# Designing a minibinder for a DUF1905 domain-containing protein

The target is a DUF1905 domain-containing protein.

Target sequence: MTDLTLEFTAVLWASAGPGAWYFLTLPADSAAQIRFFRQRHPGFGTLRVTATLGGSRWATSLFPDKASGSFFLPVKADVRRREGLHPGIEATVSLTLSL

Starting binder sequence: DNLAEWEVELDLPIEEEDGKPYFVIYVVLQRGDDVVNTFLSPPAETGTMSEAEIDRYARIAVAALNAQLRRRGLRVNLDDYIEVVKAKIRAKLQ

Folding the sequences together gives this model.
Amino acid sequence: MTDLTLEFTAVLWASAGPGAWYFLTLPADSAAQIRFFRQRHPGFGTLRVTATLGGSRWATSLFPDKASGSFFLPVKADVRRREGLHPGIEATVSLTLSL
Amino acid sequence: DNLAEWEVELDLPIEEEDGKPYFVIYVVLQRGDDVVNTFLSPPAETGTMSEAEIDRYARIAVAALNAQLRRRGLRVNLDDYIEVVKAKIRAKLQ
């Protein structure tokens, strides 16, 4: 019954191939905060978040990346269009998680 | 080399694009320190998946994981886990 709110800055990147995903990778300190927050809620899976980026606010999921111990935040196309985001552009995002 | 058991974890979050919901298949296979994950979006416009779609996307997911293992130089074939992945998808759809 606690909310976690954090802010981070990362560079948008695209996965390979057609129909590419567009992600922000959480920096190590943000990822550590999320891992610490969720240790009281064991289990596996994606995490539901509310993201704020510029003037856009939307619900989505964080996708854990097991190899790095971090998380990927997908940035859907309408947010990218509204905020002028392309791969290589730096963005600052506020996330709210409630468990 | 599938002598040791891999643990399979799966999640099926619903994402949205232009007002249209779609499933994302997020799957992880882990054996000790060896871990691979993938995620993919079937073109499912009905809000569920048929058995044929479940079979197709489980096979695509496992193929992607096998490719990741090969790029790391691991000689492992995860095809035996296709049925486990299918079962996990079905469970999340219930």
């Amino acid at each position: 019954m606690t909310d976690l709110t954090l802010e981070f800055t990362a560079v948008l990147w695209a996965s390979a191939g057609p129909g590419a995903w567009y992600f922000l990778t959480l920096p190590a300190d943000s990822a550590a905060q999320i891992r610490f927050f969720r240790q009281r809620h064991p289990g596996f899976g994606t995490l539901r978040v509310t993201a704020t980026l510029g003037g856009s606010r939307w619900a989505t999921s964080l996708f854990p990346d097991k190899a790095s111990g971090s998380f990927f935040l997908p940035v859907k196309a309408d947010v990218r269009r509204r905020e002028g985001l392309h791969p290589g552009i730096e963005a600052t995002v506020s996330l709210t998680l409630s468990l | 080399d599938n002598l040791a058991e891999w643990e399979v974890e799966l999640d099926l979050p619903i994402e949205e694009e232009d007002g249209k919901p779609y499933f994302v298949i997020y799957v992880v296979l882990q054996r000790g320190d060896d871990v691979v994950n993938t995620f993919l979006s079937p073109p499912a416009e009905t809000g569920t998946m048929s058995e044929a779609e479940i079979d197709r996307y489980a096979r695509i997911a496992v193929a992607a994981l096998n490719a990741q293992l090969r790029r790391r130089g691991l000689r492992v074939n995860l095809d035996d886990y296709i049925e486990v992945v299918k079962a996990k998808i079905r469970a999340k759809l219930q």

All structures and binding effects described here are computed, and none has been measured.

## The binder's strands and the target face opposite them

Problem: Binder P42, in the fourth strand, has no lasting contact with the target. Sort P42V into one of three predicted bins: stronger binder, weaker binder, or no change.

Solution: Stronger binder, by prediction, so this mutant becomes the incumbent, the design that later mutants build on and are compared with. Valine makes no lasting contact either, while binder Y26 leaves target T46 and binder N37 loses its hydrogen bond to the backbone of target K66. The contacts do not explain the gain. Valine may steady the fold, since it suits strands better than proline does.

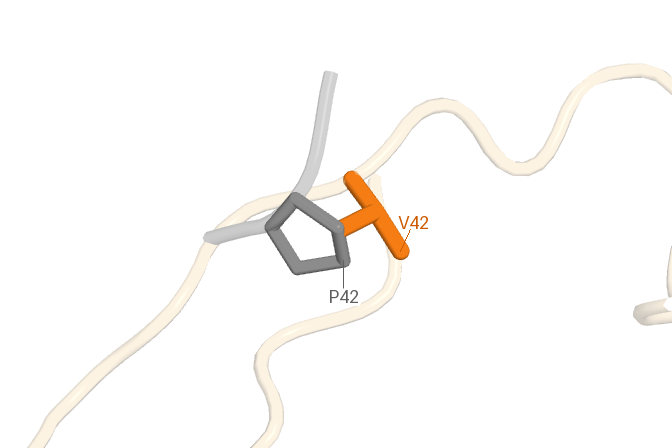
P42V, with the old side chain gray and the new one orange; target residues, blue in close-ups, are too distant to appear. In every panel, a dashed line is a polar contact in that particular model; only those that persist from model to model count as bonds in the text.

Problem: Binder Y26, in the third strand, rests against target F44, F63 and P64 and hydrogen-bonds to the P64 backbone. What is Y26K expected to do to the strength of the complex?

Solution: Weaken it greatly, in the prediction, and the incumbent stays. The mutant cannot be placed reliably on the target. A flexible, charged lysine is probably a poor substitute for a flat ring on this nonpolar patch.

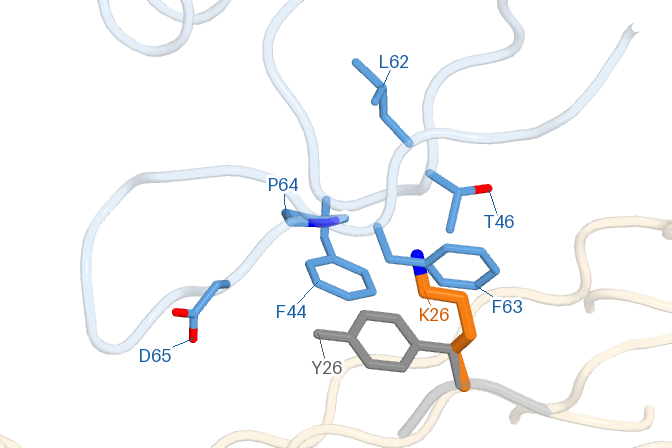
Y26K overlaid on the incumbent's pose, near target F44, T46, F63 and P64.

Problem: Binder E17, in the second strand, lies against target K76 and A77 and hydrogen-bonds to the A77 backbone. True or false: relative to the incumbent, E17D is predicted to favor binding.

Solution: False; it is predicted to disfavor binding and is dropped. Aspartate keeps those contacts and adds a hydrogen bond to the backbone of target D78, but both it and binder E16 now sit near D78's negative charge. Repulsion plausibly outweighs the added bond.

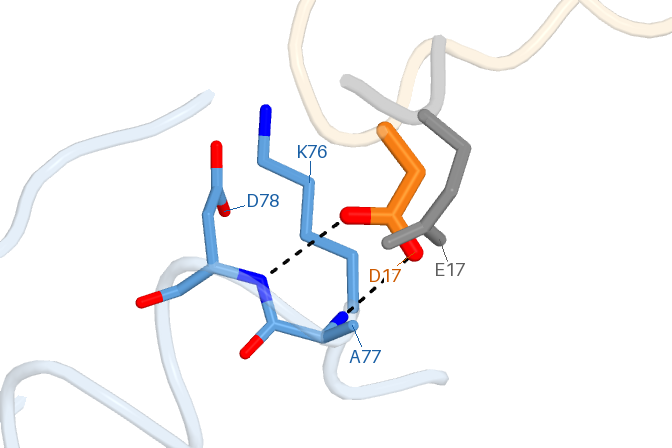
E17D beside target K76, A77 and D78.

Problem: Binder E15, in the second strand, forms a salt bridge with target R48 and hydrogen bonds with T60 and S61. Binder Y26 covers target F44, F63 and P64 and bonds to the P64 backbone. Is the E15A plus Y26F mutant predicted to bind better than, worse than, or the same as the incumbent?

Solution: Far worse, by prediction, with no dependable bound arrangement, so neither mutation is kept. Alanine removes a carboxylate and phenylalanine a hydroxyl. Either loss of polar bonding could matter, and this pair cannot separate them.

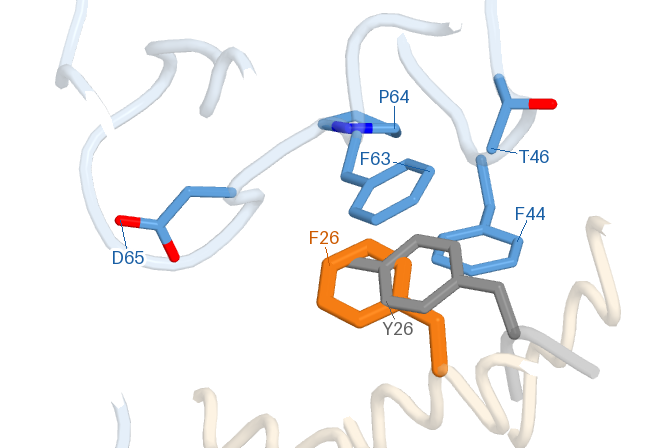
Y26F among target F44, T46, F63, P64 and D65.

## The sheet around target F44 and K66, and the periphery

Problem: Binder F23 and D34, in the third and fourth strands, make no persistent contact with the target. Which predicted bin fits F23W plus D34N: stronger binder, weaker binder, or no change?

Solution: Stronger binder, as computed, and both mutations join P42V in the incumbent. Neither new side chain engages the target, so the contacts offer no explanation. An effect within the binder's sheet is possible, but neither mutation can be credited alone.

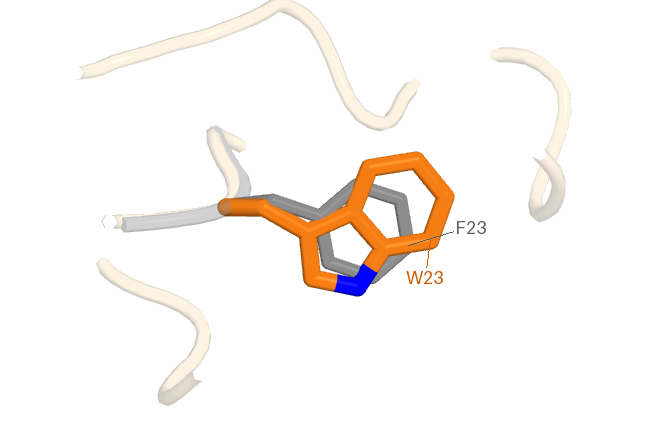
Binder mutation F23W, with no target residue near enough to draw.

Problem: Binder E7, in the first strand, grazes target K66, while binder V28, in the third, sits against target F44 and K66. What do E7Y and V28L together do to the modelled strength of the complex?

Solution: They sharply weaken the modelled complex and are discarded. Y7 finds no stable contact, and L28 keeps K66 but loses F44. Binder Y26 also leaves F44, binder D11 stops packing against target T46, and binder E9 loses its salt bridge to K66. New contacts from binder E15 to target W21 and F63, and from binder E17 to target R80, do not compensate. The larger leucine may upset the fit around F44, though E7Y could also contribute.

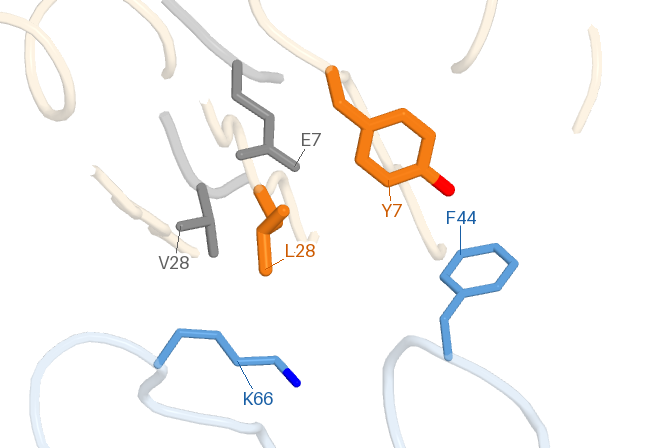
V28L and E7Y with target F44 and K66.

Problem: Binder T38, in the fourth strand, only brushes target P18. True or false: T38V is expected to favor binding over the incumbent.

Solution: False; predicted binding is essentially unaffected, and the incumbent stands. The similarly shaped valine has no regular target contact, suggesting that threonine's hydroxyl and its light touch add little.

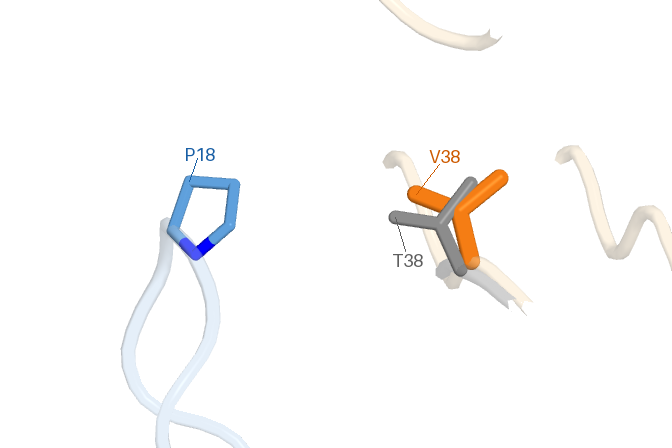
T38V next to target P18.

Problem: Binder D33, in a loop, and I82, in the second helix, have no sustained target contact. Is D33K plus I82V better, worse, or the same as the incumbent for predicted binding?

Solution: About the same, by prediction, and the pair is not adopted. Both replacements remain out of contact, which probably explains why even a charge reversal is tolerated.

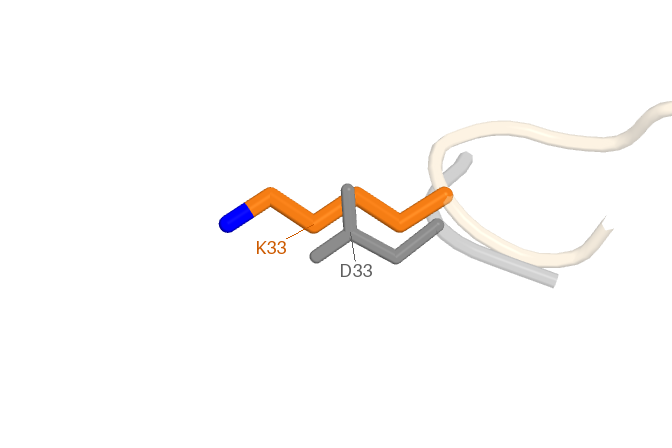
D33K, with no target residue within drawing distance.

Problem: Now binder D33, which has no steady partner on the target, is changed alone. Sort D33K by prediction: stronger binder, weaker binder, or no change.

Solution: No notable change is predicted, so D33 stays. Lysine finds no partner either. This suggests that the preceding pair was not hiding opposite effects that cancelled.

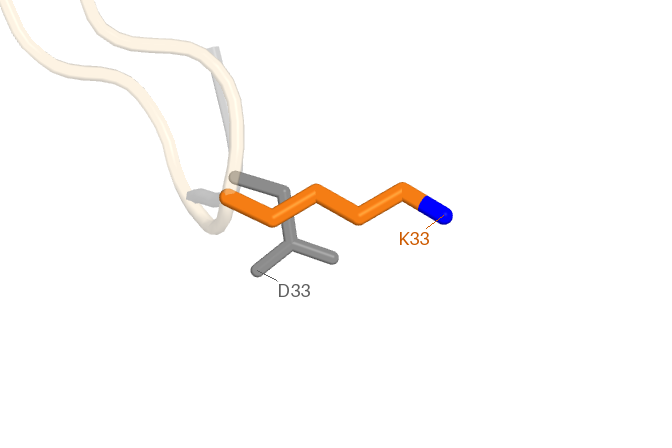
The loop mutation D33K, with no target residue close enough to show.

## The acidic strands and their surroundings

Problem: Binder E9, in the first strand, touches target F44 and forms a salt bridge with K66. Binder E15 pairs with target R48 and hydrogen-bonds to T60 and S61. What do E9T and E15T together do to the computed strength of the complex?

Solution: They weaken it severely in the prediction, and both glutamates are retained. No trustworthy pose emerges. Threonine is short and neutral, so it can replace neither salt bridge. That is a likely cause, although each mutation's share is unknown.

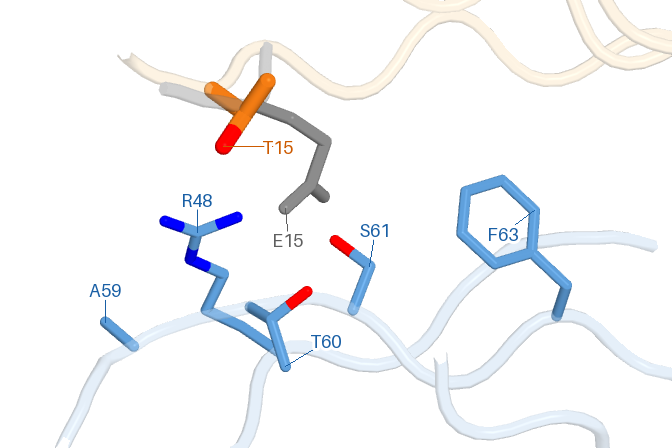
E15T overlaid on the incumbent's pose, near target R48, T60, S61 and F63.

Problem: Binder E16, in the second strand, forms a salt bridge with target K76. True or false: compared with the incumbent, E16D is predicted to favor binding.

Solution: False; it is predicted to disfavor binding strongly and is rejected. Aspartate only skims target K76 and A77, the binder shifts position, and binder A64 in the first helix loses contact with target P18. The charge is unchanged, so the salt bridge seems to depend on the reach of glutamate's extra methylene.

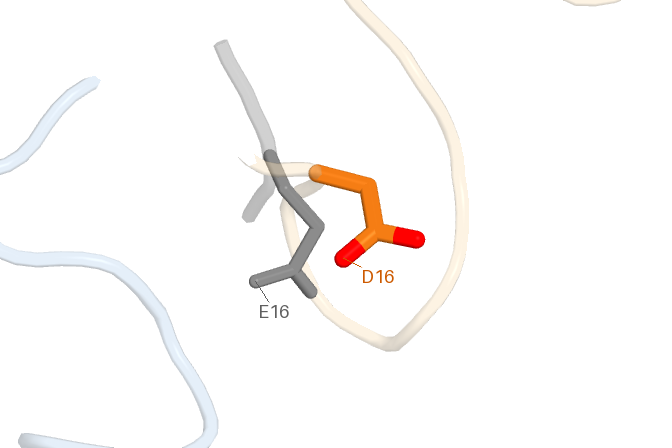
E16D with the earlier binder overlaid on the new pose and no target residue drawn.

Problem: Binder E9 meets target F44 and pairs with K66, while binder E15 engages target R48, T60 and S61. Is the E9L plus E15Q mutant expected to bind better than, worse than, or the same as the incumbent?

Solution: Worse, as modelled, so the incumbent remains. L9 still lies against F44 and K66 but cannot form a salt bridge. Q15 keeps its packing and hydrogen bond with T60 while losing R48 and S61. Similar bulk apparently cannot replace charge at one or both positions.

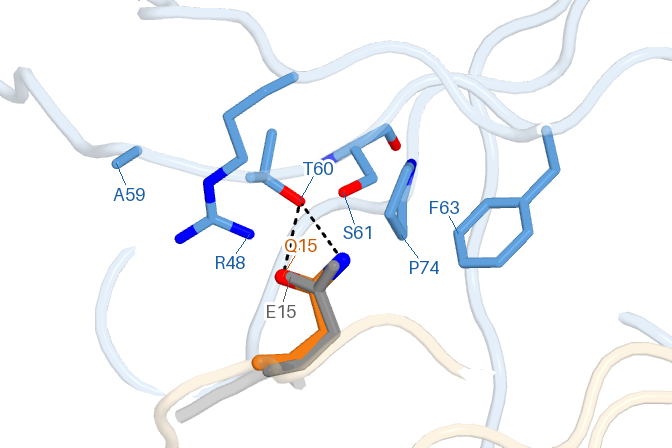
E15Q facing target R48, T60, S61 and F63.

Problem: Binder T38 lightly touches target P18, and binder Y81, in the second helix, has no consistent target contact. Where does the prediction place T38V plus Y81L: stronger binder, weaker binder, or no change?

Solution: Essentially no change is predicted, and neither is carried forward. Neither new residue holds a target contact, which fits the neutral result for T38V alone.

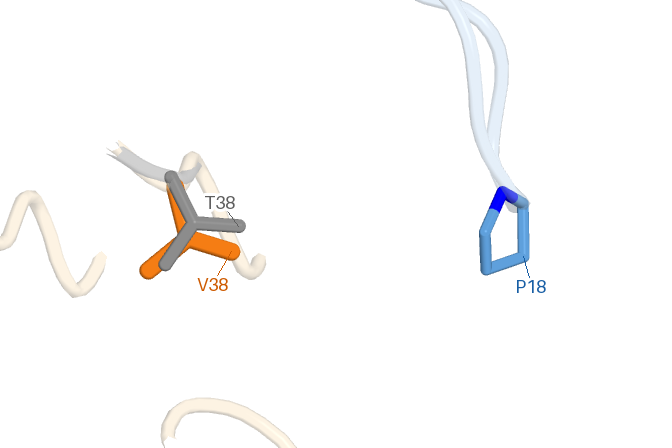
The fourth-strand mutation T38V and target P18.

Problem: Binder E17 still rests against target K76 and A77 and bonds to the A77 backbone. With F23W and D34N now present, what does E17D do to the predicted strength of the complex?

Solution: It greatly weakens the predicted complex, so E17 stays. Aspartate preserves the local contacts but again approaches the like charge of target D78. Binder E9 loses its salt bridge to target K66, and binder F39 and A64 leave target W21 and P18, respectively, although binder E15, Y26 and V35 gain some packing. The shorter acid may unsettle the fit well beyond its own site.

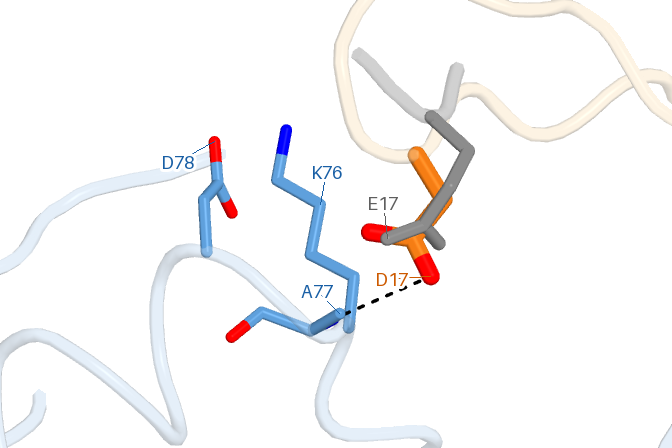
E17D with target K76, A77 and D78.

Problem: The binder's own T46, in a loop, and its helical I82 make no lasting target contact. True or false: T46S plus I82V is computed to favor binding over the incumbent.

Solution: False; computed binding is about the same, and the incumbent is kept. Each mutation trims a methyl group and neither creates a contact, so the interface probably feels little difference.

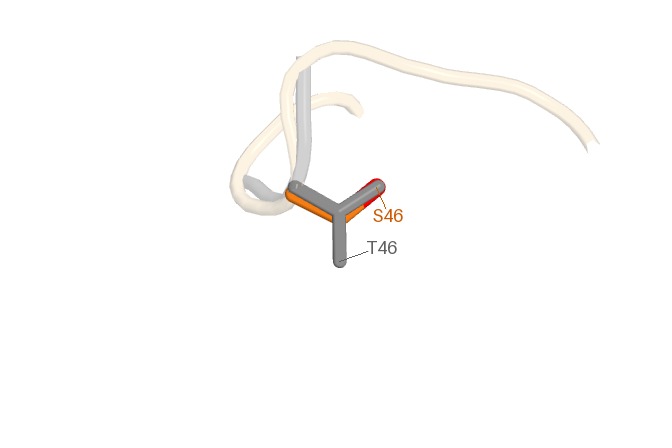
Binder mutation T46S, with no target residue close enough to appear.

Problem: Binder E17 contacts target K76 and A77, whereas binder M49, in a loop, has no stable target contact. Is E17D plus M49L better, worse, or the same as the incumbent for predicted binding?

Solution: Worse, by prediction, and the pair is set aside. L49 makes no contact, and D17 keeps its neighbors but once more lies near target D78. Binder F39 and A64 again lose target W21 and P18, despite added contacts from binder Y26, V35 and N37. Charge repulsion fits every E17D mutant, but the contacts do not explain why this loss is milder than with E17D alone in the same incumbent.

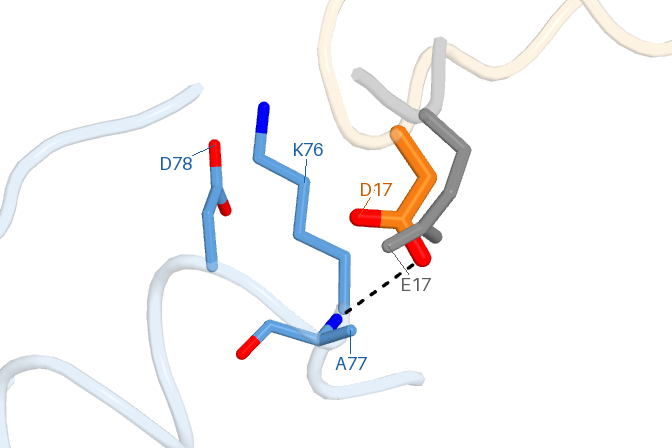
The second-strand mutation E17D near target K76, A77 and D78.

## The whole interface

The best design by prediction carries F23W, D34N and P42V. It is expected to bind better than the starting design, and its interface is modelled with confidence.

Final binder sequence: DNLAEWEVELDLPIEEEDGKPYWVIYVVLQRGDNVVNTFLSVPAETGTMSEAEIDRYARIAVAALNAQLRRRGLRVNLDDYIEVVKAKIRAKLQ

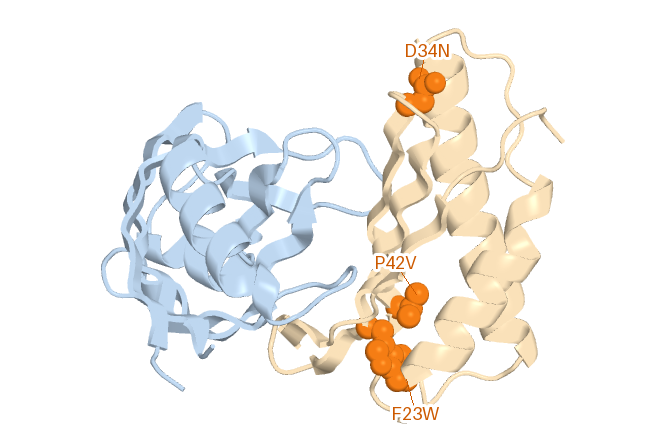
The final complex, with the target pale blue, the binder pale orange, and the side chains changed by F23W, D34N and P42V as orange spheres.

The predictions favor an acidic second strand with long side chains. Binder E15 reaches target R48, T60 and S61, binder E16 pairs with target K76, and binder E17 bonds to the backbone of target A77. Binder E9 adds a salt bridge to target K66, though E9 and E15 were only changed alongside other mutations. Binder D11, the I14 backbone and D18 bond to target T46, R48 and R81, respectively, but were never varied.

They also favor nonpolar cover for the target's aromatic residues: binder Y26 and a compact V28 around target F44, with the untested binder V24 and F39 against target W21 and F63. The predicted gains all come from strand positions without steady target contact, while binder positions 33, 38, 46, 81 and 82 tolerate the changes tried.

The predictions argue against shortening binder E16 or E17 to aspartate, bringing negative charge close to target D78, and replacing binder Y26 with lysine. With less certainty, they also discourage neutralizing binder E9 or E15 and enlarging V28.